# Mutating a minibinder against restriction endonuclease subunit S

The target was restriction endonuclease subunit S from Bacillota, or possibly one domain of that protein. The binding site spanned a group of helices and a neighboring patch of strands and loops.

Target sequence: MAKYEDPVETPHGGYIRLGIRSHAKGTFHEYVEPGHELETAKMHRVATNKLIFNITFAWEHAVAIANENDAGKLVSHRFPQFTLLESLRPEFLKYVILDEGFHHNLYLASPGGAGRNRVLKIEEALDYPIYYPSLEEQHKIGGLLNKLNDLITLHQRKLDKLKIIKKSFLEKMFV

Starting minibinder, 79 residues in three helices and their loops: RDDDDDDEDEREERRFRRRDDEDEREREFQEFQNEVKAKAFKKLLEAAGKNGGSLDEEEGEKIIEEVLKKAIPKLLAAL

Predicted complex (target, then binder):
């Protein structure tokens, strides 16, 4: 994988930052108000389908594959991005990064310092061997896992709606 | 001290990360989803490896069905 950079001067009229959730829970966005900018002179634009880390919290599994909604958001130099090999698809890699072996490698590549959080050593993190099948097989596996993800999400949404209905019904019974 | 030179940025990155991780219920659901998907991924890779790097589609669908079947009762038990 090759480091990707798209640097810009840090905006001072407000901008939208990309964050990465711990435990491989994906990305999020937040507006940075004027006057709250990072001190760095440069930030980096996020591009779709890049492997991205928060190096400060990678040991807690803060890693993601940037999606189209992340494109154009800004990150500091602590969020390095990497262009994937042509043989490795983002739709497959996004499930590779969920594996405990991948997480454990990030932990091992993040040595502790006295009184500080662990910071990822990128070279060590990228030495992790990833088995990946042909592009056709990556597509099949990614497709099956996308289907599973959609089904789990659908069931969870149904459960959440039922809990809201149950709560509303109980409240009316006690009025 | 091995890495002091970005203390302000590091403090800001800590604060920024923490803001989105504080909903315990949402965190628990996302962790559950990731566990289910990671388990399925390992099973699919193992099946493909046993079949010479090519996943049999019928076996792949059976793996997804098995994993989902085990996940649904845990979702329902939260009700």
């Amino acid at each position: 994988m090759a480091k990707y950079e798209d640097p810009v001067e840090t905006p001072h009229g407000g901008y939208i930052r990309l964050g990465i959730r711990s435990h491989a829970k994906g990305t999020f966005h937040e507006y940075v108000e004027p006057g709250h900018e990072l001190e760095t002179a440069k930030m980096h634009r996020v591009a779709t389908n890049k492997l991205i880390f928060n190096i400060t919290f990678a040991w807690e599994h803060a890693v993601a594959i940037a999606n189209e909604n992340d494109a154009g958001k800004l990150v500091s130099h602590r969020f390095p991005q990497f262009t994937l090999l042509e043989s490795l698809r983002p739709e497959f890699l996004k499930y590779v990064i969920l594996d405990e072996g991948f997480h454990h490698n990030l932990y091992l590549a993040s040595p502790g310092g006295a009184g500080r959080n662990r910071v990822l050593k990128i070279e060590e993190a990228l030495d992790y061997p990833i088995y990946y099948p042909s592009l056709e097989e990556q597509h099949k596996i990614g497709g099956l896992l996308n289907k599973l993800n959609d089904l789990i999400t659908l069931h969870q949404r149904k459960l959440d709606k039922l809990k809201i209905i149950k709560k509303s019904f109980l409240e009316k019974m006690f009025v | 001290r091995d890495d002091d030179d970005d203390d302000e940025d590091e403090r800001e990155e800590r604060r920024f990360r923490r803001r989105d991780d504080e909903d315990e219920r949402e965190r628990e659901f996302q962790e559950f989803q990731n566990e289910v998907k990671a388990k399925a991924f390992k099973k699919l890779l193992e099946a493909a490896g046993k079949n010479g790097g090519s996943l049999d589609e019928e076996e792949g669908e059976k793996i997804i069905e098995e994993v989902l079947k085990k996940a649904i009762p845990k979702l329902l038990a939260a009700l």

Each round mutated the current lead, the best design up to that point, and was judged against it. All structures and outcomes here were computed, and none was confirmed by experiment.

## Round 1: E8K and R14Q

E8K and R14Q, in the binder's first helix, left predicted affinity about the same. K8 turned a like-charge pairing with target E39 into a salt bridge, while Q14 lay against target F57 as the arginine had. Fixing the charge mismatch brought no net gain, so the starting design stayed.

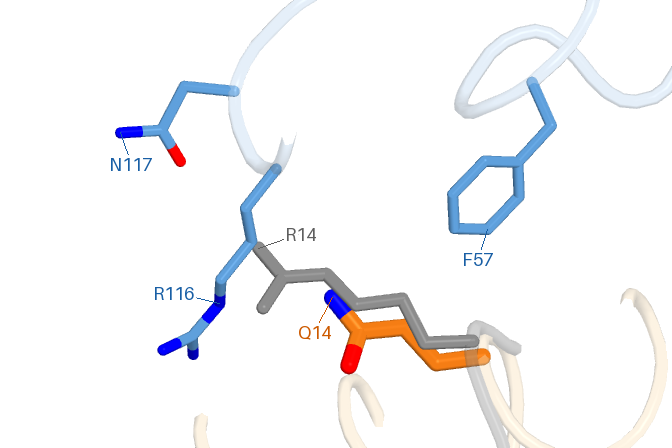
R14Q, with the old side chain gray, the new one orange, and target F57, R116 and N117 blue. The close-ups each come from a single predicted structure, whose polar contacts are dashed; the text goes by what most predictions agree on, which may be fewer bonds.

## Round 2: N34L, L55Q and E61R

With N34L, L55Q and E61R, computed binding went down sharply. In the binder's second helix, N34 had hydrogen-bonded to the backbone of target H23 and A24, which a leucine side chain cannot do; L34 touched target L98 instead. Loop residue 55 lost its backbone hydrogen bond to target E137, and R61 found no lasting partner. Either loss of hydrogen bonding could have hurt, and the set was discarded.

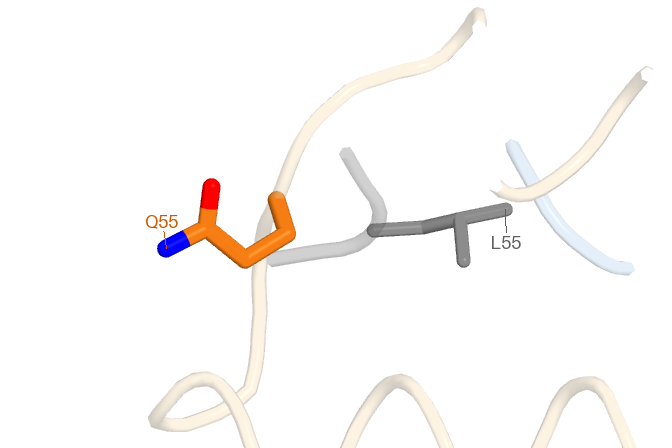
L55Q, with the old binder overlaid on the new pose and no target residue near enough to draw.

## Round 3: R1Q and E57Y

Next came R1Q and E57Y, which ranked level with the current lead and were not kept. Binder position 1 stayed unengaged. In the third helix, Y57 rested on target K140 and L144, where glutamate had only grazed K140, but binder E12 and F16 shed contacts elsewhere.

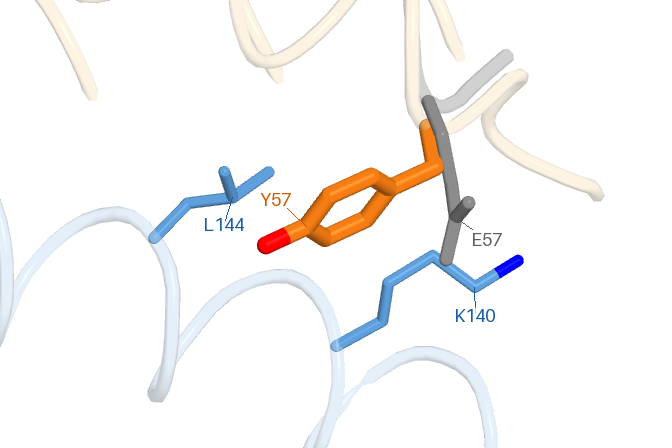
E57Y beside target K140 and L144.

## Round 4: E13N, E31R and K42R

Predicted affinity held steady after E13N, E31R and K42R, leaving the current lead in place. Binder position 13 traded its salt bridge with target R17 for a hydrogen bond, R31 gained a hydrogen bond to target H23, and R42 preserved the salt bridge with target D99. The effects may have been small or may have cancelled.

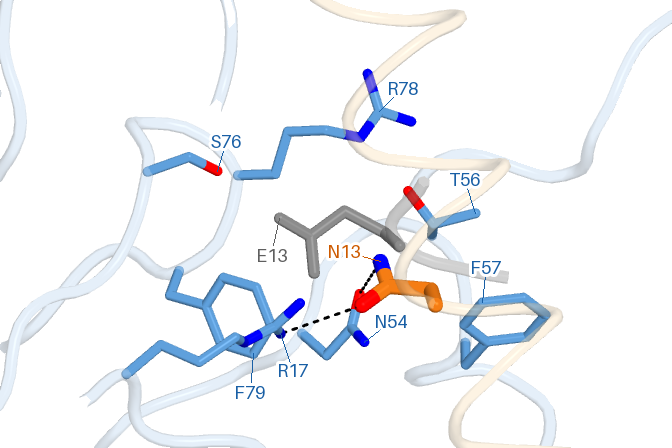
E13N among target residues including R17, F57, S76 and F79.

## Round 5: Q30M, K37L and L45M

The design carrying Q30M, K37L and L45M ranked better and became the current lead. All three sat in the binder's second helix. K37 had lain against target Y95, L98 and N149, hydrogen-bonding to the last. Leucine gave up that bond, kept those neighbors and also reached target L148, while binder Q33 picked up hydrogen bonds to N149.

M30 and M45 retained their predecessors' partners, target K25 and F92 respectively. Taking a charge out of largely hydrophobic surroundings at position 37 is a plausible explanation, though that mutation was not tested alone.

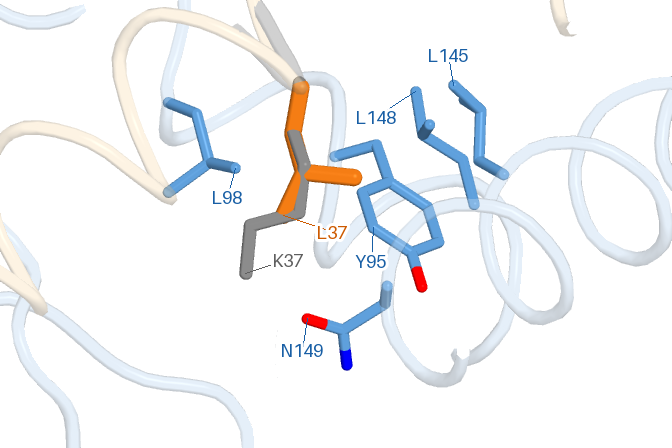
K37L amid target Y95, L98, L145, L148 and N149.

## Round 6: R14L, N34F and L79Y

When R14L, N34F and L79Y were introduced, predicted affinity fell, and they were dropped. L14 still touched target F57, and the C-terminal Y79 added hydrogen bonds to target Q156 and D160. F34 leaned on target A24, K25 and L98 but forfeited asparagine's bonds to the target backbone, and neighboring binder Q33 lost contacts too. As in round 2, suspicion falls on replacing N34.

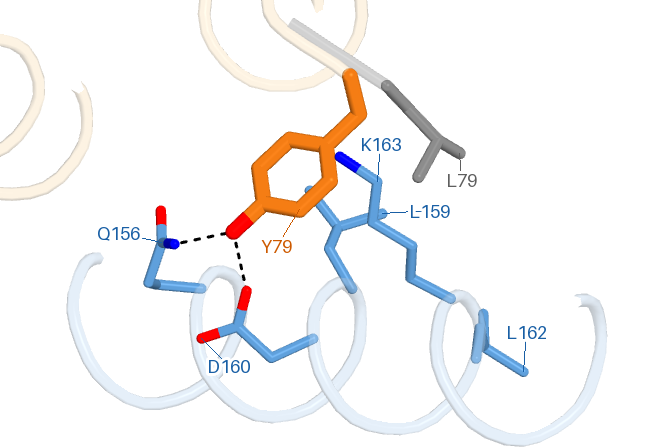
L79Y near target Q156, L159, D160 and K163.

## Round 7: E10A, R14Q and M30E

E10A, R14Q and M30E made no clear difference to computed binding and were set aside. Binder position 10 remained peripheral, and Q14 kept its contact with target F57. Binder E30 stayed against target K25 and added a salt bridge to target R21, so methionine did not appear essential there.

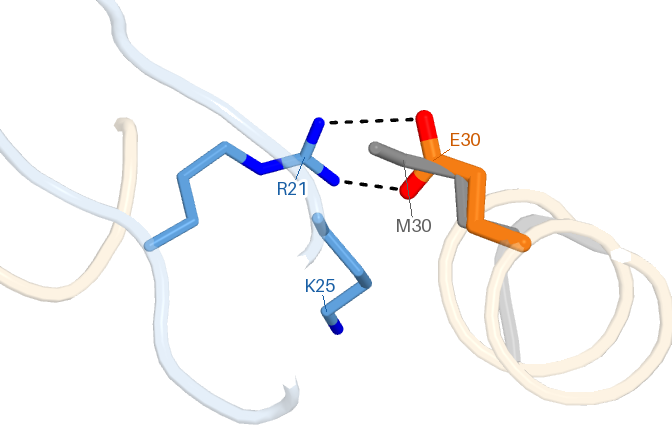
M30E with target R21 and K25.

## Round 8: E10D and L44H

With E10D and L44H, predicted affinity was far lower, and neither was kept. D10 gained a salt bridge to target R78. Binder L44, however, had nestled among target I141, L144 and L145, and histidine retained only I141 of these. It hydrogen-bonded to target E137, while binder S54 lost its own bond to that residue. A polar ring probably suited this hydrophobic patch poorly.

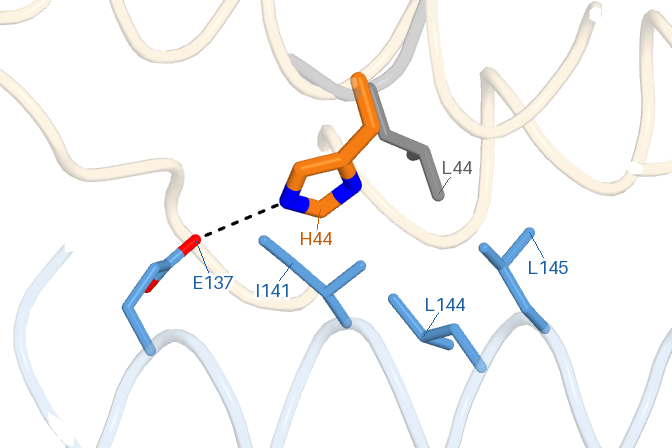
L44H facing target E137, I141, L144 and L145.

## Round 9: E22L and E57M

E22L and E57M sent computed binding up, and both joined the current lead. In a binder loop, E22 had made no stable contact, whereas leucine settled against target R21 and K25. M57 lay across target K140 and L144. Arginine and lysine have hydrocarbon stems beneath their charged tips, which may explain why nonpolar neighbors suited them. Tyrosine had made similar contacts at position 57 without a gain, hinting at a role for L22 without proving it.

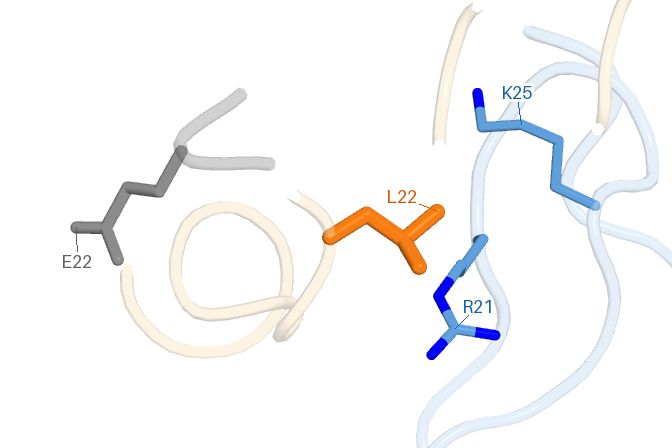
E22L by target R21 and K25, with the old binder overlaid on the new pose.

## Round 10: R1Q and L79I

Mutating the binder's two ends with R1Q and L79I left the ranking essentially unchanged, and the current lead stood. Q1 again had no regular partner. I79 lost leucine's contact with target L159 and only brushed target K163, suggesting that this terminal packing contributed little.

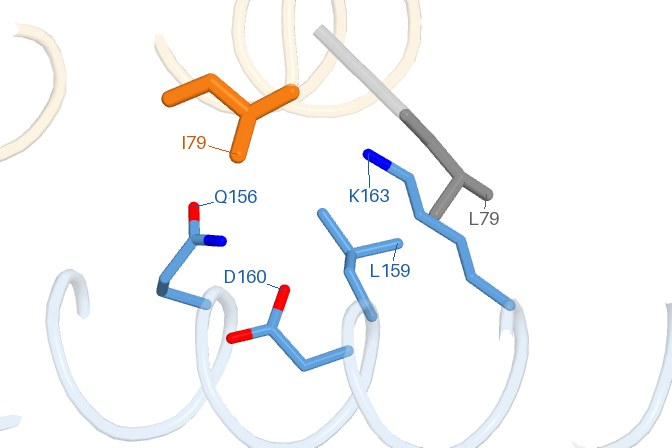
L79I with target Q156, L159, D160 and K163.

## Round 11: R14Y, R19I and M57F

After R14Y, R19I and M57F, predicted affinity was much as before, so none was adopted. Y14 touched target F57, like every residue tried at that position. I19 gave up a salt bridge with target E30, and the binder's new phenylalanine kept target L144 but not K140. Neither loss carried an evident net cost.

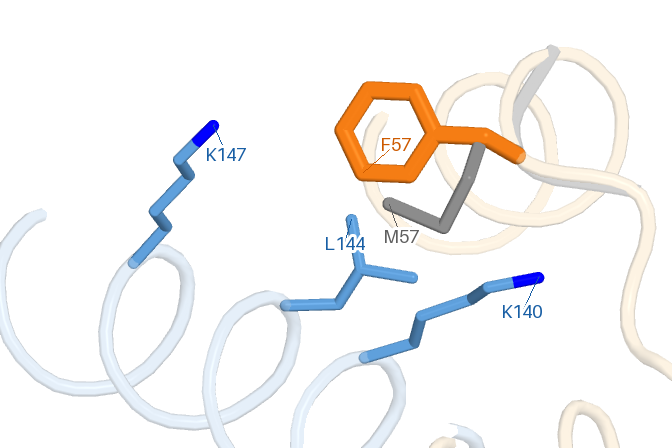
M57F alongside target K140, L144 and K147.

## Round 12: D4E and E31T

The D4E and E31T variant ranked about even with the current lead and did not replace it. Binder position 4 had no consistent target contact in either form. T31 offered target K25 a hydrogen bond in place of a salt bridge, apparently a tolerable exchange.

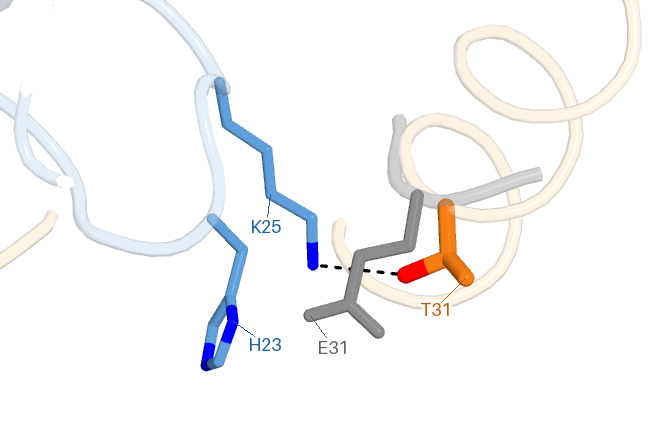
E31T next to target H23 and K25.

## Round 13: D21E and L37N

D21E and L37N lowered predicted affinity and were rejected. Although it kept the charge, E21 lost the salt bridge to target R21. N37 hydrogen-bonded to target N149 and still touched Y95, but let go of target L98 and L148. Together with round 5, this suggests that position 37 benefits more from hydrophobic packing than from that hydrogen bond, though D21E may share the blame.

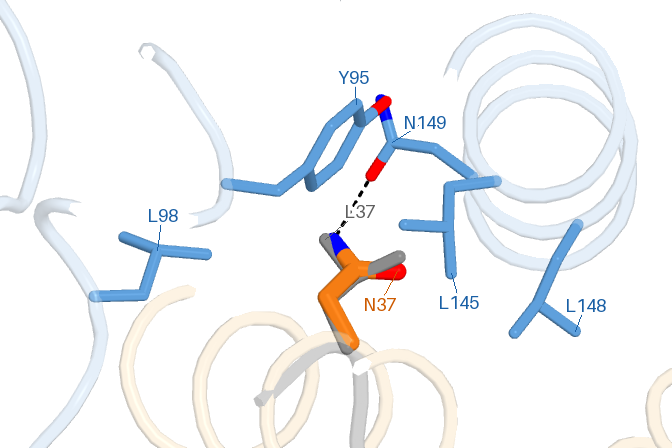
L37N amid target Y95, L98, L145, L148 and N149.

## Round 14: R1Q and F16W

Computed binding hardly moved with R1Q and F16W, and the current lead was retained. Q1 remained unengaged. Binder F16 had touched target R17, L18, G19, F28 and E30, while the bulkier tryptophan merely skimmed F28. The contacts do not explain why so much lost packing cost so little.

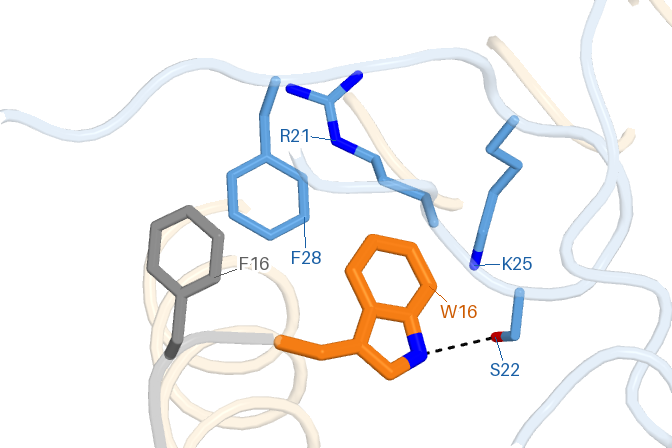
F16W with target R21, S22, K25 and F28, the old binder overlaid on the new pose.

## Round 15: S54K and L79Q

With S54K and L79Q, predicted affinity rose, giving a new current lead. K54 rested against target E137, replacing serine's hydrogen bond. Q79 kept leucine's contacts with target L159 and K163 and added hydrogen bonds to Q156 and K163. Binder L37 also reached target L145, and binder L75 met target H155.

Glutamine may suit this partly polar surface, and lysine may benefit from the nearby negative charge. Their contributions cannot be separated, and Y79 had also formed hydrogen bonds here in a design that ranked worse.

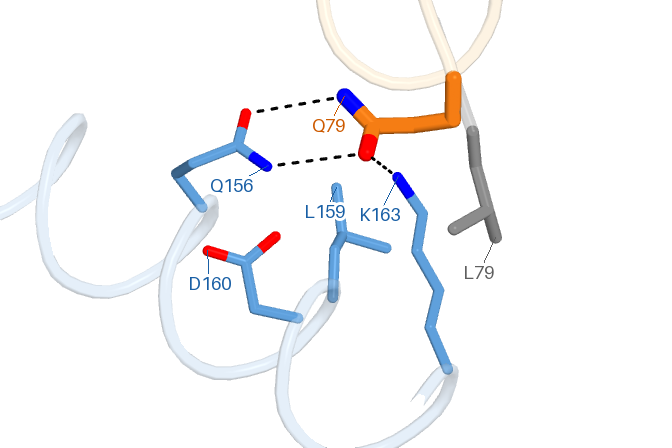
L79Q beside target Q156, L159, D160 and K163.

## Round 16: Q33K and L76E

Q33K and L76E produced no appreciable shift in predicted affinity and were not carried forward. Like glutamine, K33 hydrogen-bonded to target N149 and T153 and touched I152. E76 stayed against target L159 and added a hydrogen bond to H155. Both long side chains seem to have covered their predecessors' roles.

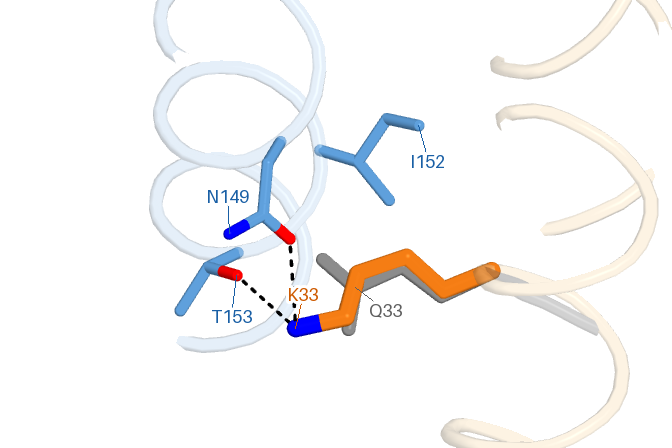
Q33K facing target N149, I152 and T153.

## The final design

The best design emerged from round 15 and ranked far better than the start, with a confidently predicted interface. It carried E22L, Q30M, K37L, L45M, S54K, E57M and L79Q.

Final sequence: RDDDDDDEDEREERRFRRRDDLDEREREFMEFQNEVLAKAFKKLMEAAGKNGGKLDMEEGEKIIEEVLKKAIPKLLAAQ

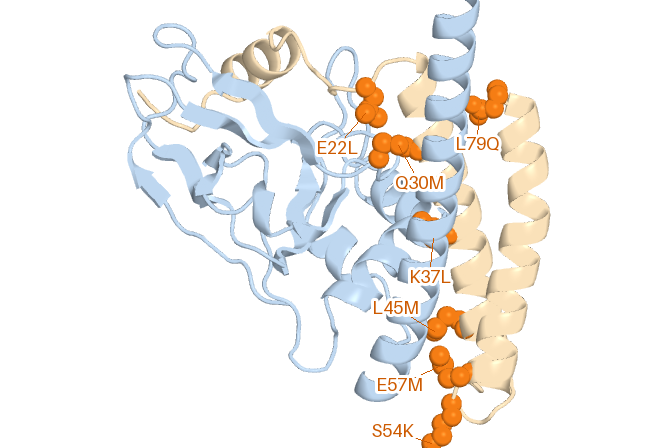
The whole final complex, with the target pale blue, the binder pale orange and side chains that differ from the start as orange spheres.

## What this target wants from a binder

The predictions favor a hydrophobic face against the target's helices. Binder L37, F41, L44 and M45 together covered target F92, Y95, V96, L98, I141, L144, L145 and L148, supported by M57, I64 and L68 from the binder's third helix. Leucine at 37 and 44 has the best support, although mutations always came in groups. F41, I64 and L68 were never varied, so their importance is inferred from contacts alone.

Around that core, the favored designs kept asparagine at 34 to bond with the target backbone, and leucine at 55 with its backbone bond to target E137. Position 33 accepted glutamine or lysine. Gains in predicted affinity also accompanied leucine at 22 paired with methionine at 57, and lysine at 54 paired with glutamine at 79.

The predictions argue against polar residues at binder positions 37 and 44, and against hydrophobic replacements for N34. They offer little reason to tune the N-terminus or first helix, or to chase peripheral salt bridges, which came and went without reliably changing computed binding.